User: The target is the DUF4351 domain-containing protein from Lysinibacillus sp. FSL H8-0500.

Target sequence, possibly a single domain: MTLAEILRNEGREEGRQEGRQEGEMQALSRMTIIQLTQKFGELPEKLKHRISQANIEALNQIVSNIFTFSDLDEVKGYLFQ

Starting antibody Fv, numbered sequentially along each chain: VH: QVQLVQSGAEVKKPGSSVKVSCKASGGNIRRDPVSWVRQAPGQGLEWMGWIKSINRSTNYAQKFQGRVIITADESSNTAYMELNSLKSEDTAVYYCAKPEEGSGSYPGSTSRSGFGIWGQGTMVTVSS VL: DIVLTQTPLSLPVSLGDQASISCRSSQSLDDEDGTPVLHWYLQKPGQSPKLLIYKVSNRASGVPDRFSGSGSGTDFTLKISRVEAEDLGVYFCSQVDYSFRRTFGAGTKLELK

Reply: All structures and outcomes here are predicted, and none is measured.

User: What affinity change is expected from light-chain E32Y in CDR-L1?

Reply: None to speak of, so the starting design remains the current lead. A backbone hydrogen bond to target K46 gives way to tyrosine packing against target K46 and F80, while heavy-chain Y106 stops packing against target K76. The gains and losses may cancel.

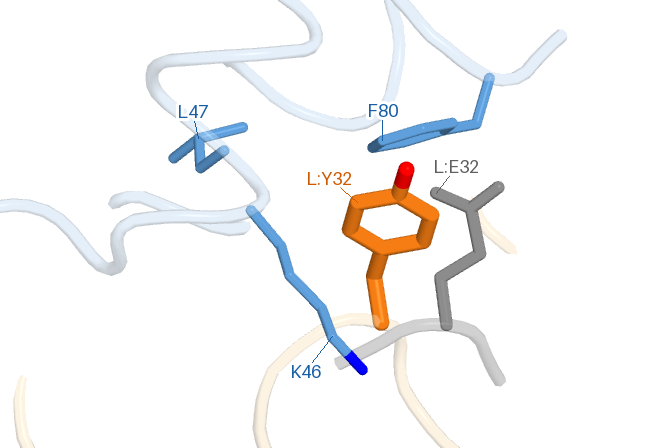
Light-chain E32Y, with the old side chain gray, the new one orange and target K46, L47 and F80 blue. Dashes in these pictures mark polar contacts in a single prediction; only those that persist from model to model count as bonds in the text.

User: Could heavy-chain T110D with light-chain D33H boost binding?

Reply: No, it is predicted to reduce binding. In the current lead, the heavy-chain T110 backbone hydrogen-bonds to target D71, and light-chain D33 forms a salt bridge with target K76. The variant cannot be placed reliably, but adding an acid beside an acid and removing the lysine's partner could both hurt.

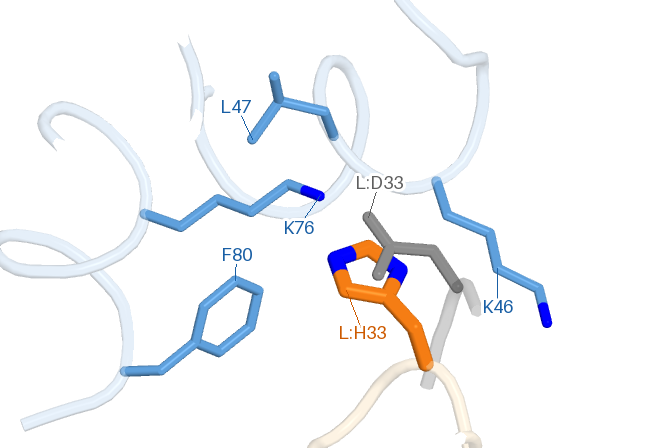
Light-chain D33H with target K46, L47, K76 and F80.

User: How would binding shift with heavy-chain G108L in CDR-H3?

Reply: It is expected to strengthen, and this becomes the current lead. The backbone-to-backbone hydrogen bond with target L72 persists, and the leucine now packs against that residue too. Covering a hydrophobic side chain, which glycine can hardly do, seems to outweigh the lost packing between heavy-chain Y106 and target K76.

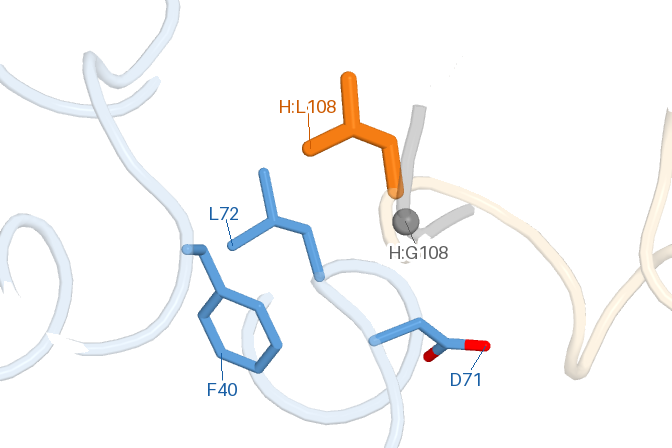
Heavy-chain G108L with target F40, D71 and L72.

User: Should a variant with heavy-chain K52L and L108G bind worse than the current lead?

Reply: Yes, it is predicted to be far worse, with no dependable bound structure. Heavy-chain K52 in CDR-H2 forms a salt bridge with target E74 and hydrogen-bonds to the target T68 backbone, and a leucine side chain can do neither. Restoring glycine also removes the side chain resting on target L72, so either change may contribute.

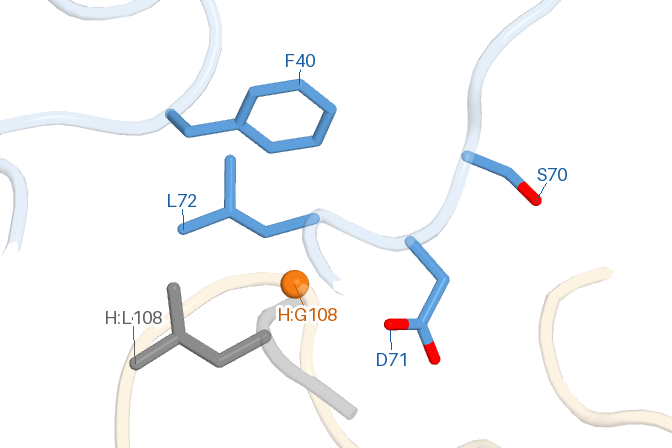
Heavy-chain L108G with target F40, S70, D71 and L72.

User: Does binding survive light-chain Y98F and F100Y in CDR-L3 intact?

Reply: No, predicted binding weakens greatly. Light-chain Y98 lies against target K76 and F80, and light-chain F100 against target D73 and E74. One ring merely loses a hydroxyl and the other gains one, and with the variant's placement uncertain, the contacts do not explain so large a drop.

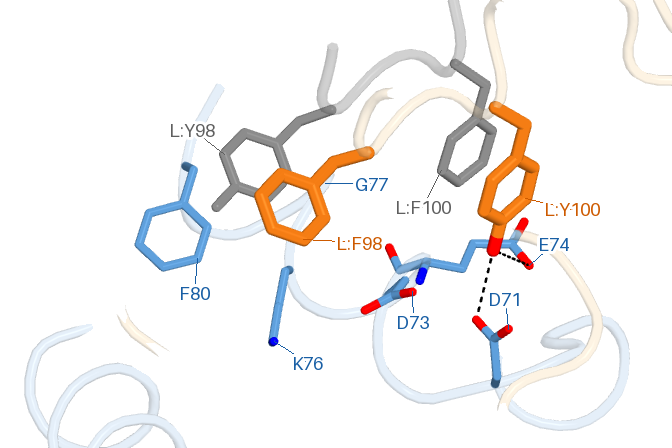
Light-chain Y98F and F100Y with target D71, D73, E74, K76, G77 and F80.

User: What is the expected affinity change for heavy-chain L108H with S111P?

Reply: A large decrease, with no clear binding mode. Heavy-chain S111 hydrogen-bonds to target D71 and D73 through its backbone, and to D71 through its hydroxyl. Proline lacks both the amide hydrogen and the hydroxyl, while polar histidine may suit target L72 less than leucine does. This trial cannot separate the two effects.

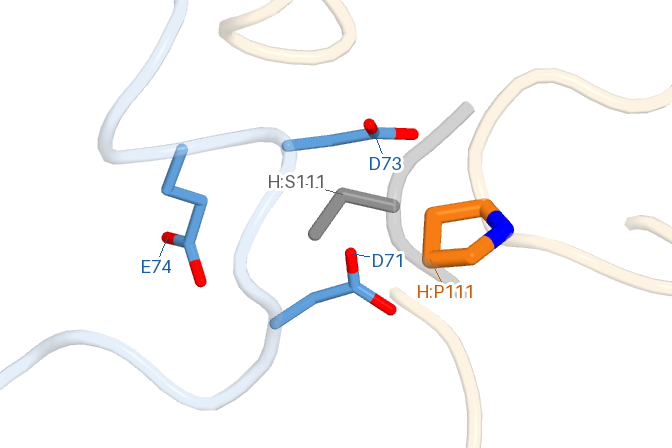
Heavy-chain S111P with target D71, D73 and E74.

User: Could heavy-chain L108G with light-chain D31N boost binding?

Reply: No, it is expected to reduce binding. Heavy-chain position 108 loses its packing and hydrogen bond with target L72, and the neutral asparagine gives up a salt bridge to target K76. Heavy-chain Y106 now meets target P44 and L72, and light-chain D33 packs against target K76, but this apparently does not compensate.

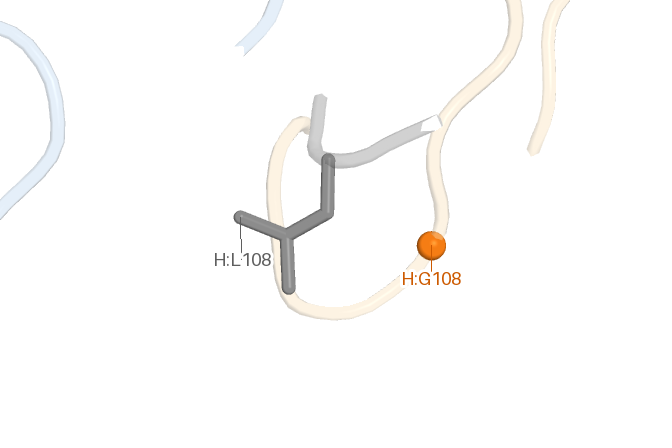
Heavy-chain L108G, with the old binder laid onto the new pose and no target residue close enough to draw.

User: How would binding shift if the binder took on heavy-chain R112E?

Reply: It is predicted to weaken sharply. This CDR-H3 arginine rests against target D73 and hydrogen-bonds to it through the backbone. The variant's contacts are uncertain, but glutamate would plausibly be repelled by the acidic stretch of target D71, D73 and E74.

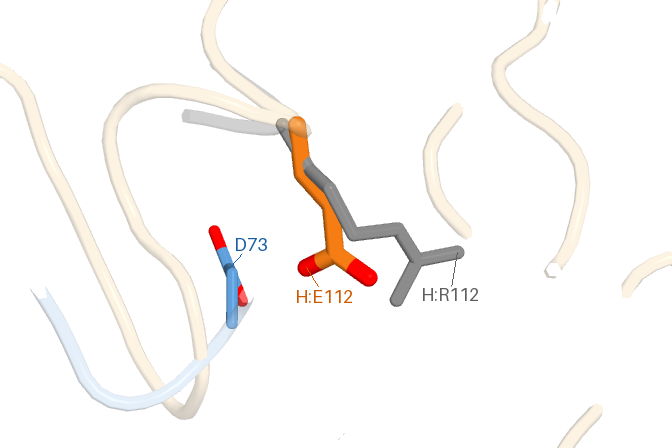
Heavy-chain R112E laid onto the earlier design's pose, with target D73.

User: Should heavy-chain R112N bind worse than the current lead?

Reply: Yes, far worse by prediction, and it finds no convincing position on the target. Asparagine is neutral, so repulsion alone cannot explain this site's sensitivity. Arginine's positive charge or long reach beside target D73 probably matters.

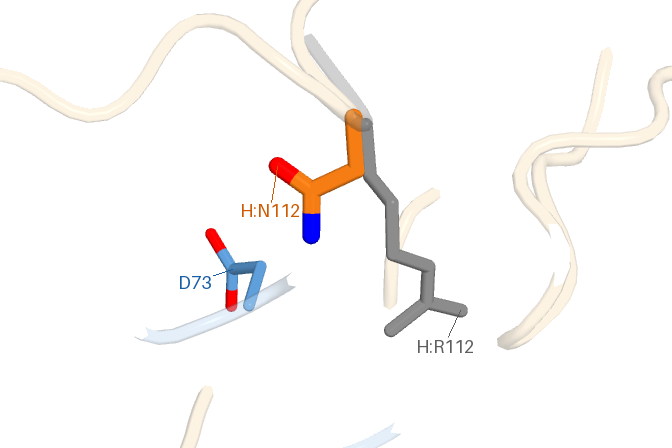
Heavy-chain R112N with target D73.

User: Does binding survive heavy-chain R31N and K52Y intact?

Reply: No, it is expected to weaken greatly. Heavy-chain R31 in CDR-H1 hydrogen-bonds to the target F67 backbone and, through its own backbone, to target S70, though it sits near the like-charged target K39. Any relief of that repulsion may be outweighed by shortening this side chain or by losing the lysine's salt bridge to target E74. The new contacts cannot be assigned.

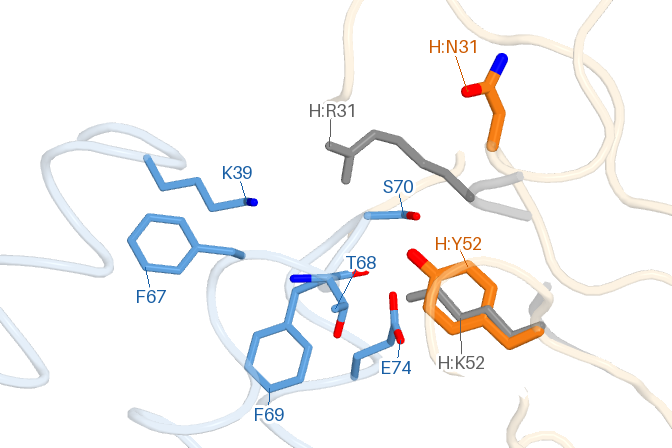
Heavy-chain K52Y and R31N laid onto the earlier design's pose, with target K39, F67, T68, F69, S70 and E74.

User: What affinity change is expected from heavy-chain I54T with light-chain D33E?

Reply: A decrease. Heavy-chain I54 in CDR-H2 packs against target T68, and threonine offers less hydrophobic surface. Glutamate keeps the charge that pairs light-chain D33 with target K76, but its extra length may fit poorly. Both explanations are tentative without a reliable model of the complex.

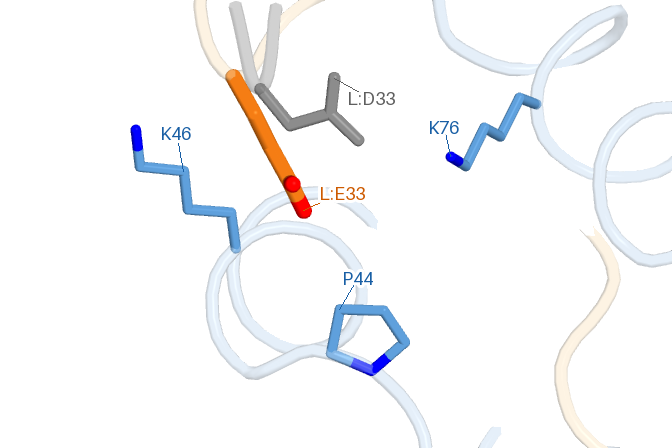
Light-chain D33E with target P44, K46 and K76.

User: Could heavy-chain S109M with light-chain F100Y boost binding?

Reply: No, it is predicted to reduce binding severely, and the bound arrangement is unresolved. Methionine lacks the hydroxyl that hydrogen-bonds heavy-chain S109 to target D73, and tyrosine may crowd the spot where light-chain F100 meets target D73 and E74. Both trials containing F100Y fare badly, but neither isolates it.

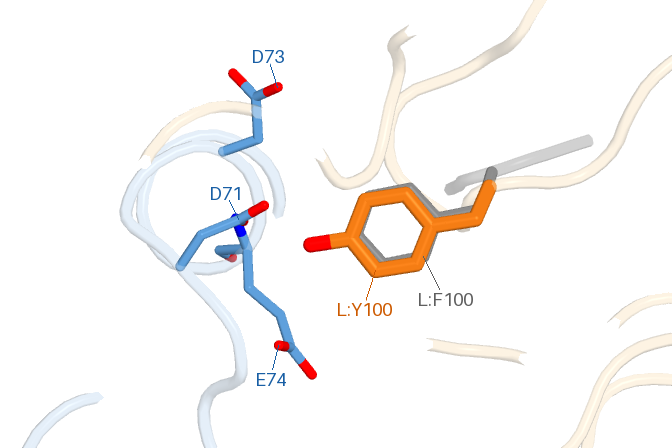
Light-chain F100Y with target D71, D73 and E74.

User: How would binding shift with light-chain Y98G?

Reply: It is expected to weaken a great deal. The variant has no trustworthy placement, but glycine removes the whole ring that covers target K76 and F80, and it may also loosen CDR-L3.

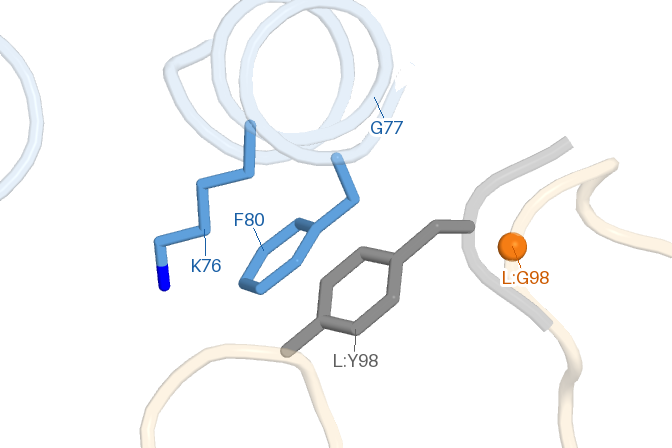
Light-chain Y98G with target K76, G77 and F80.

User: Should heavy-chain R112I bind worse than the current lead?

Reply: Yes, it is predicted to bind far worse, with its contacts undetermined. Hydrophobic bulk apparently cannot replace arginine against target D73. Acidic, neutral polar and nonpolar replacements all lose, suggesting a need for a long, positive side chain.

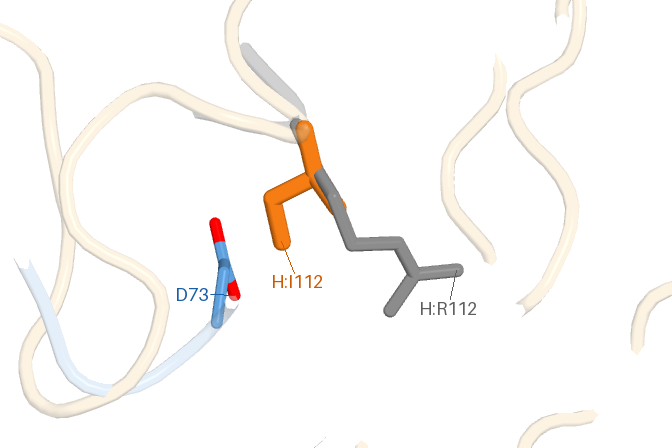
Heavy-chain R112I laid onto the earlier design's pose, with target D73.

User: Does binding survive heavy-chain E101R with light-chain E32Y intact?

Reply: Yes, and it is predicted to improve greatly, making this the current lead. Light-chain E32 packs only against target F80, whereas the tyrosine spans target K46, L47, K76 and F80. Heavy-chain position 101 in CDR-H3 goes from no lasting contact to grazing target S70. Light-chain D33 loses its salt bridge to target K76, and heavy-chain R112 comes near that like charge.

Light-chain E32Y alone makes little difference in the starting design, so the gain may come from a more positive loop facing an acidic patch, from the tyrosine fitting better in this background, or both.

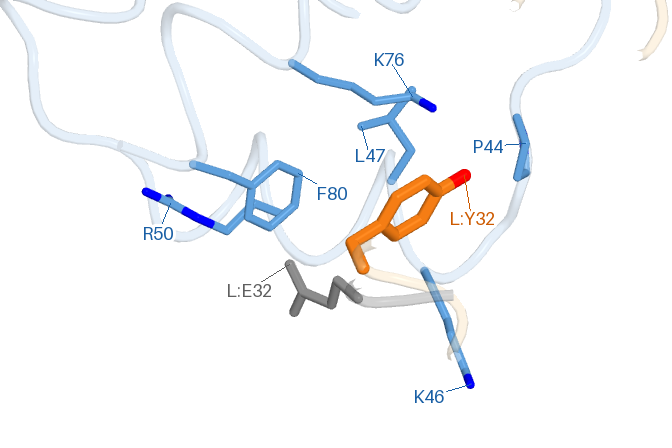
Light-chain E32Y with target P44, K46, L47, R50, K76 and F80.

User: What is the expected affinity change for light-chain Y98Q?

Reply: A large decrease. Where tyrosine packs against target K76 and F80, glutamine only brushes those residues and target G77. Heavy-chain N55 also loses its hydrogen bond to target T68, although heavy-chain R112 is no longer close to target K76. Together with the glycine trial, this suggests that the broad aromatic face matters.

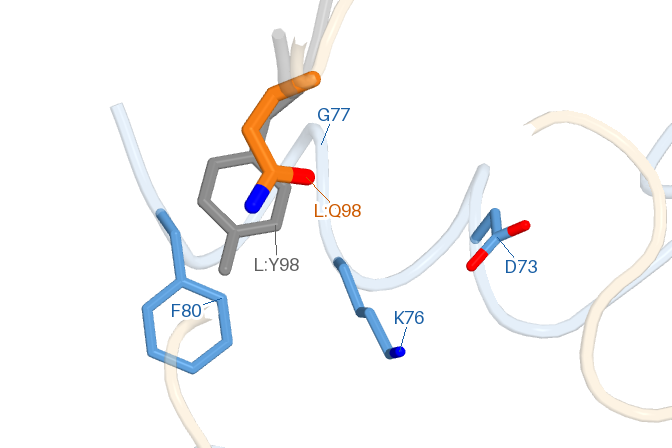
Light-chain Y98Q with target D73, K76, G77 and F80.

User: Could heavy-chain E100R with Y106T boost binding?

Reply: Yes, it is predicted to, and both changes join the current lead. Neither CDR-H3 position touches the target consistently before or after, and heavy-chain N55 loses its hydrogen bond to target T68, so the contacts do not explain the gain. Longer-range attraction to the acidic patch or a subtly altered loop shape is possible.

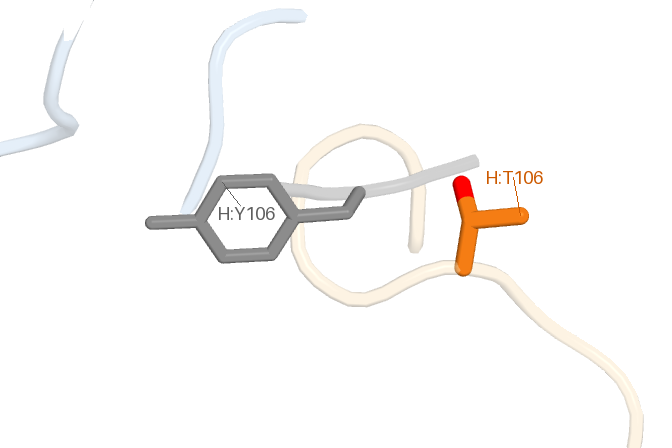
Heavy-chain Y106T, with the old binder laid onto the new pose and no target residue close enough to draw.

User: How would binding shift with heavy-chain S111L?

Reply: It is expected to weaken drastically, leaving no well-defined complex. Leucine removes the hydroxyl that bonds to target D71, and its bulk may disrupt the backbone hydrogen bonds to target D71 and D73.

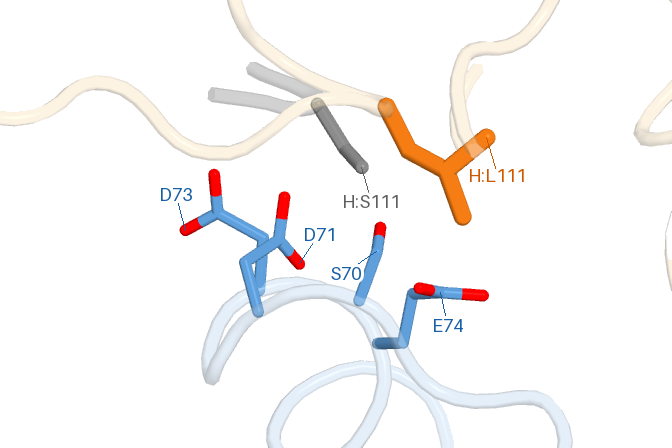
Heavy-chain S111L laid onto the earlier design's pose, with target S70, D71, D73 and E74.

User: Which design is best overall?

Reply: The one carrying heavy-chain E100R, E101R, Y106T and G108L with light-chain E32Y. It is predicted to bind far better than the start, with a confidently modelled interface in which heavy-chain L108 packs against target F40 and L72, and heavy-chain R101 hydrogen-bonds to target S70.

Final sequence: VH: QVQLVQSGAEVKKPGSSVKVSCKASGGNIRRDPVSWVRQAPGQGLEWMGWIKSINRSTNYAQKFQGRVIITADESSNTAYMELNSLKSEDTAVYYCAKPRRGSGSTPLSTSRSGFGIWGQGTMVTVSS VL: DIVLTQTPLSLPVSLGDQASISCRSSQSLDDYDGTPVLHWYLQKPGQSPKLLIYKVSNRASGVPDRFSGSGSGTDFTLKISRVEAEDLGVYFCSQVDYSFRRTFGAGTKLELK

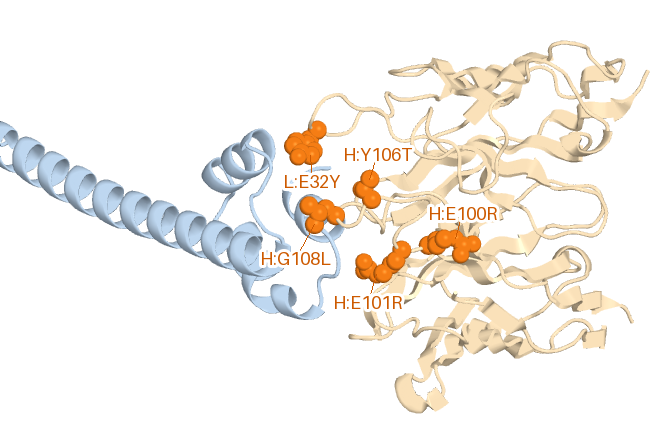
The whole final complex, with the target pale blue, the binder pale orange and side chains that differ from the start as orange spheres.

User: What does this target want from a binder?

Reply: The predictions favor a CDR-H3 that hydrogen-bonds to target D71, L72 and D73 through heavy-chain residues 108 to 112, with hydrophobic leucine at 108, small polar serine at 111 and arginine at 112. They also favor tyrosines at light-chain 98 and 32 over target K76 and F80, and arginines in place of acids at heavy-chain 100 and 101, although the gains at 32, 100 and 101 come only from paired changes.

Paired trials likewise suggest keeping heavy-chain K52 for target E74, and heavy-chain S109 and light-chain F100 for target D73. Avoid placing acids against the acidic patch, replacing the arginine beside it, putting bulk or proline at heavy-chain 111, or removing the ring at light-chain 98.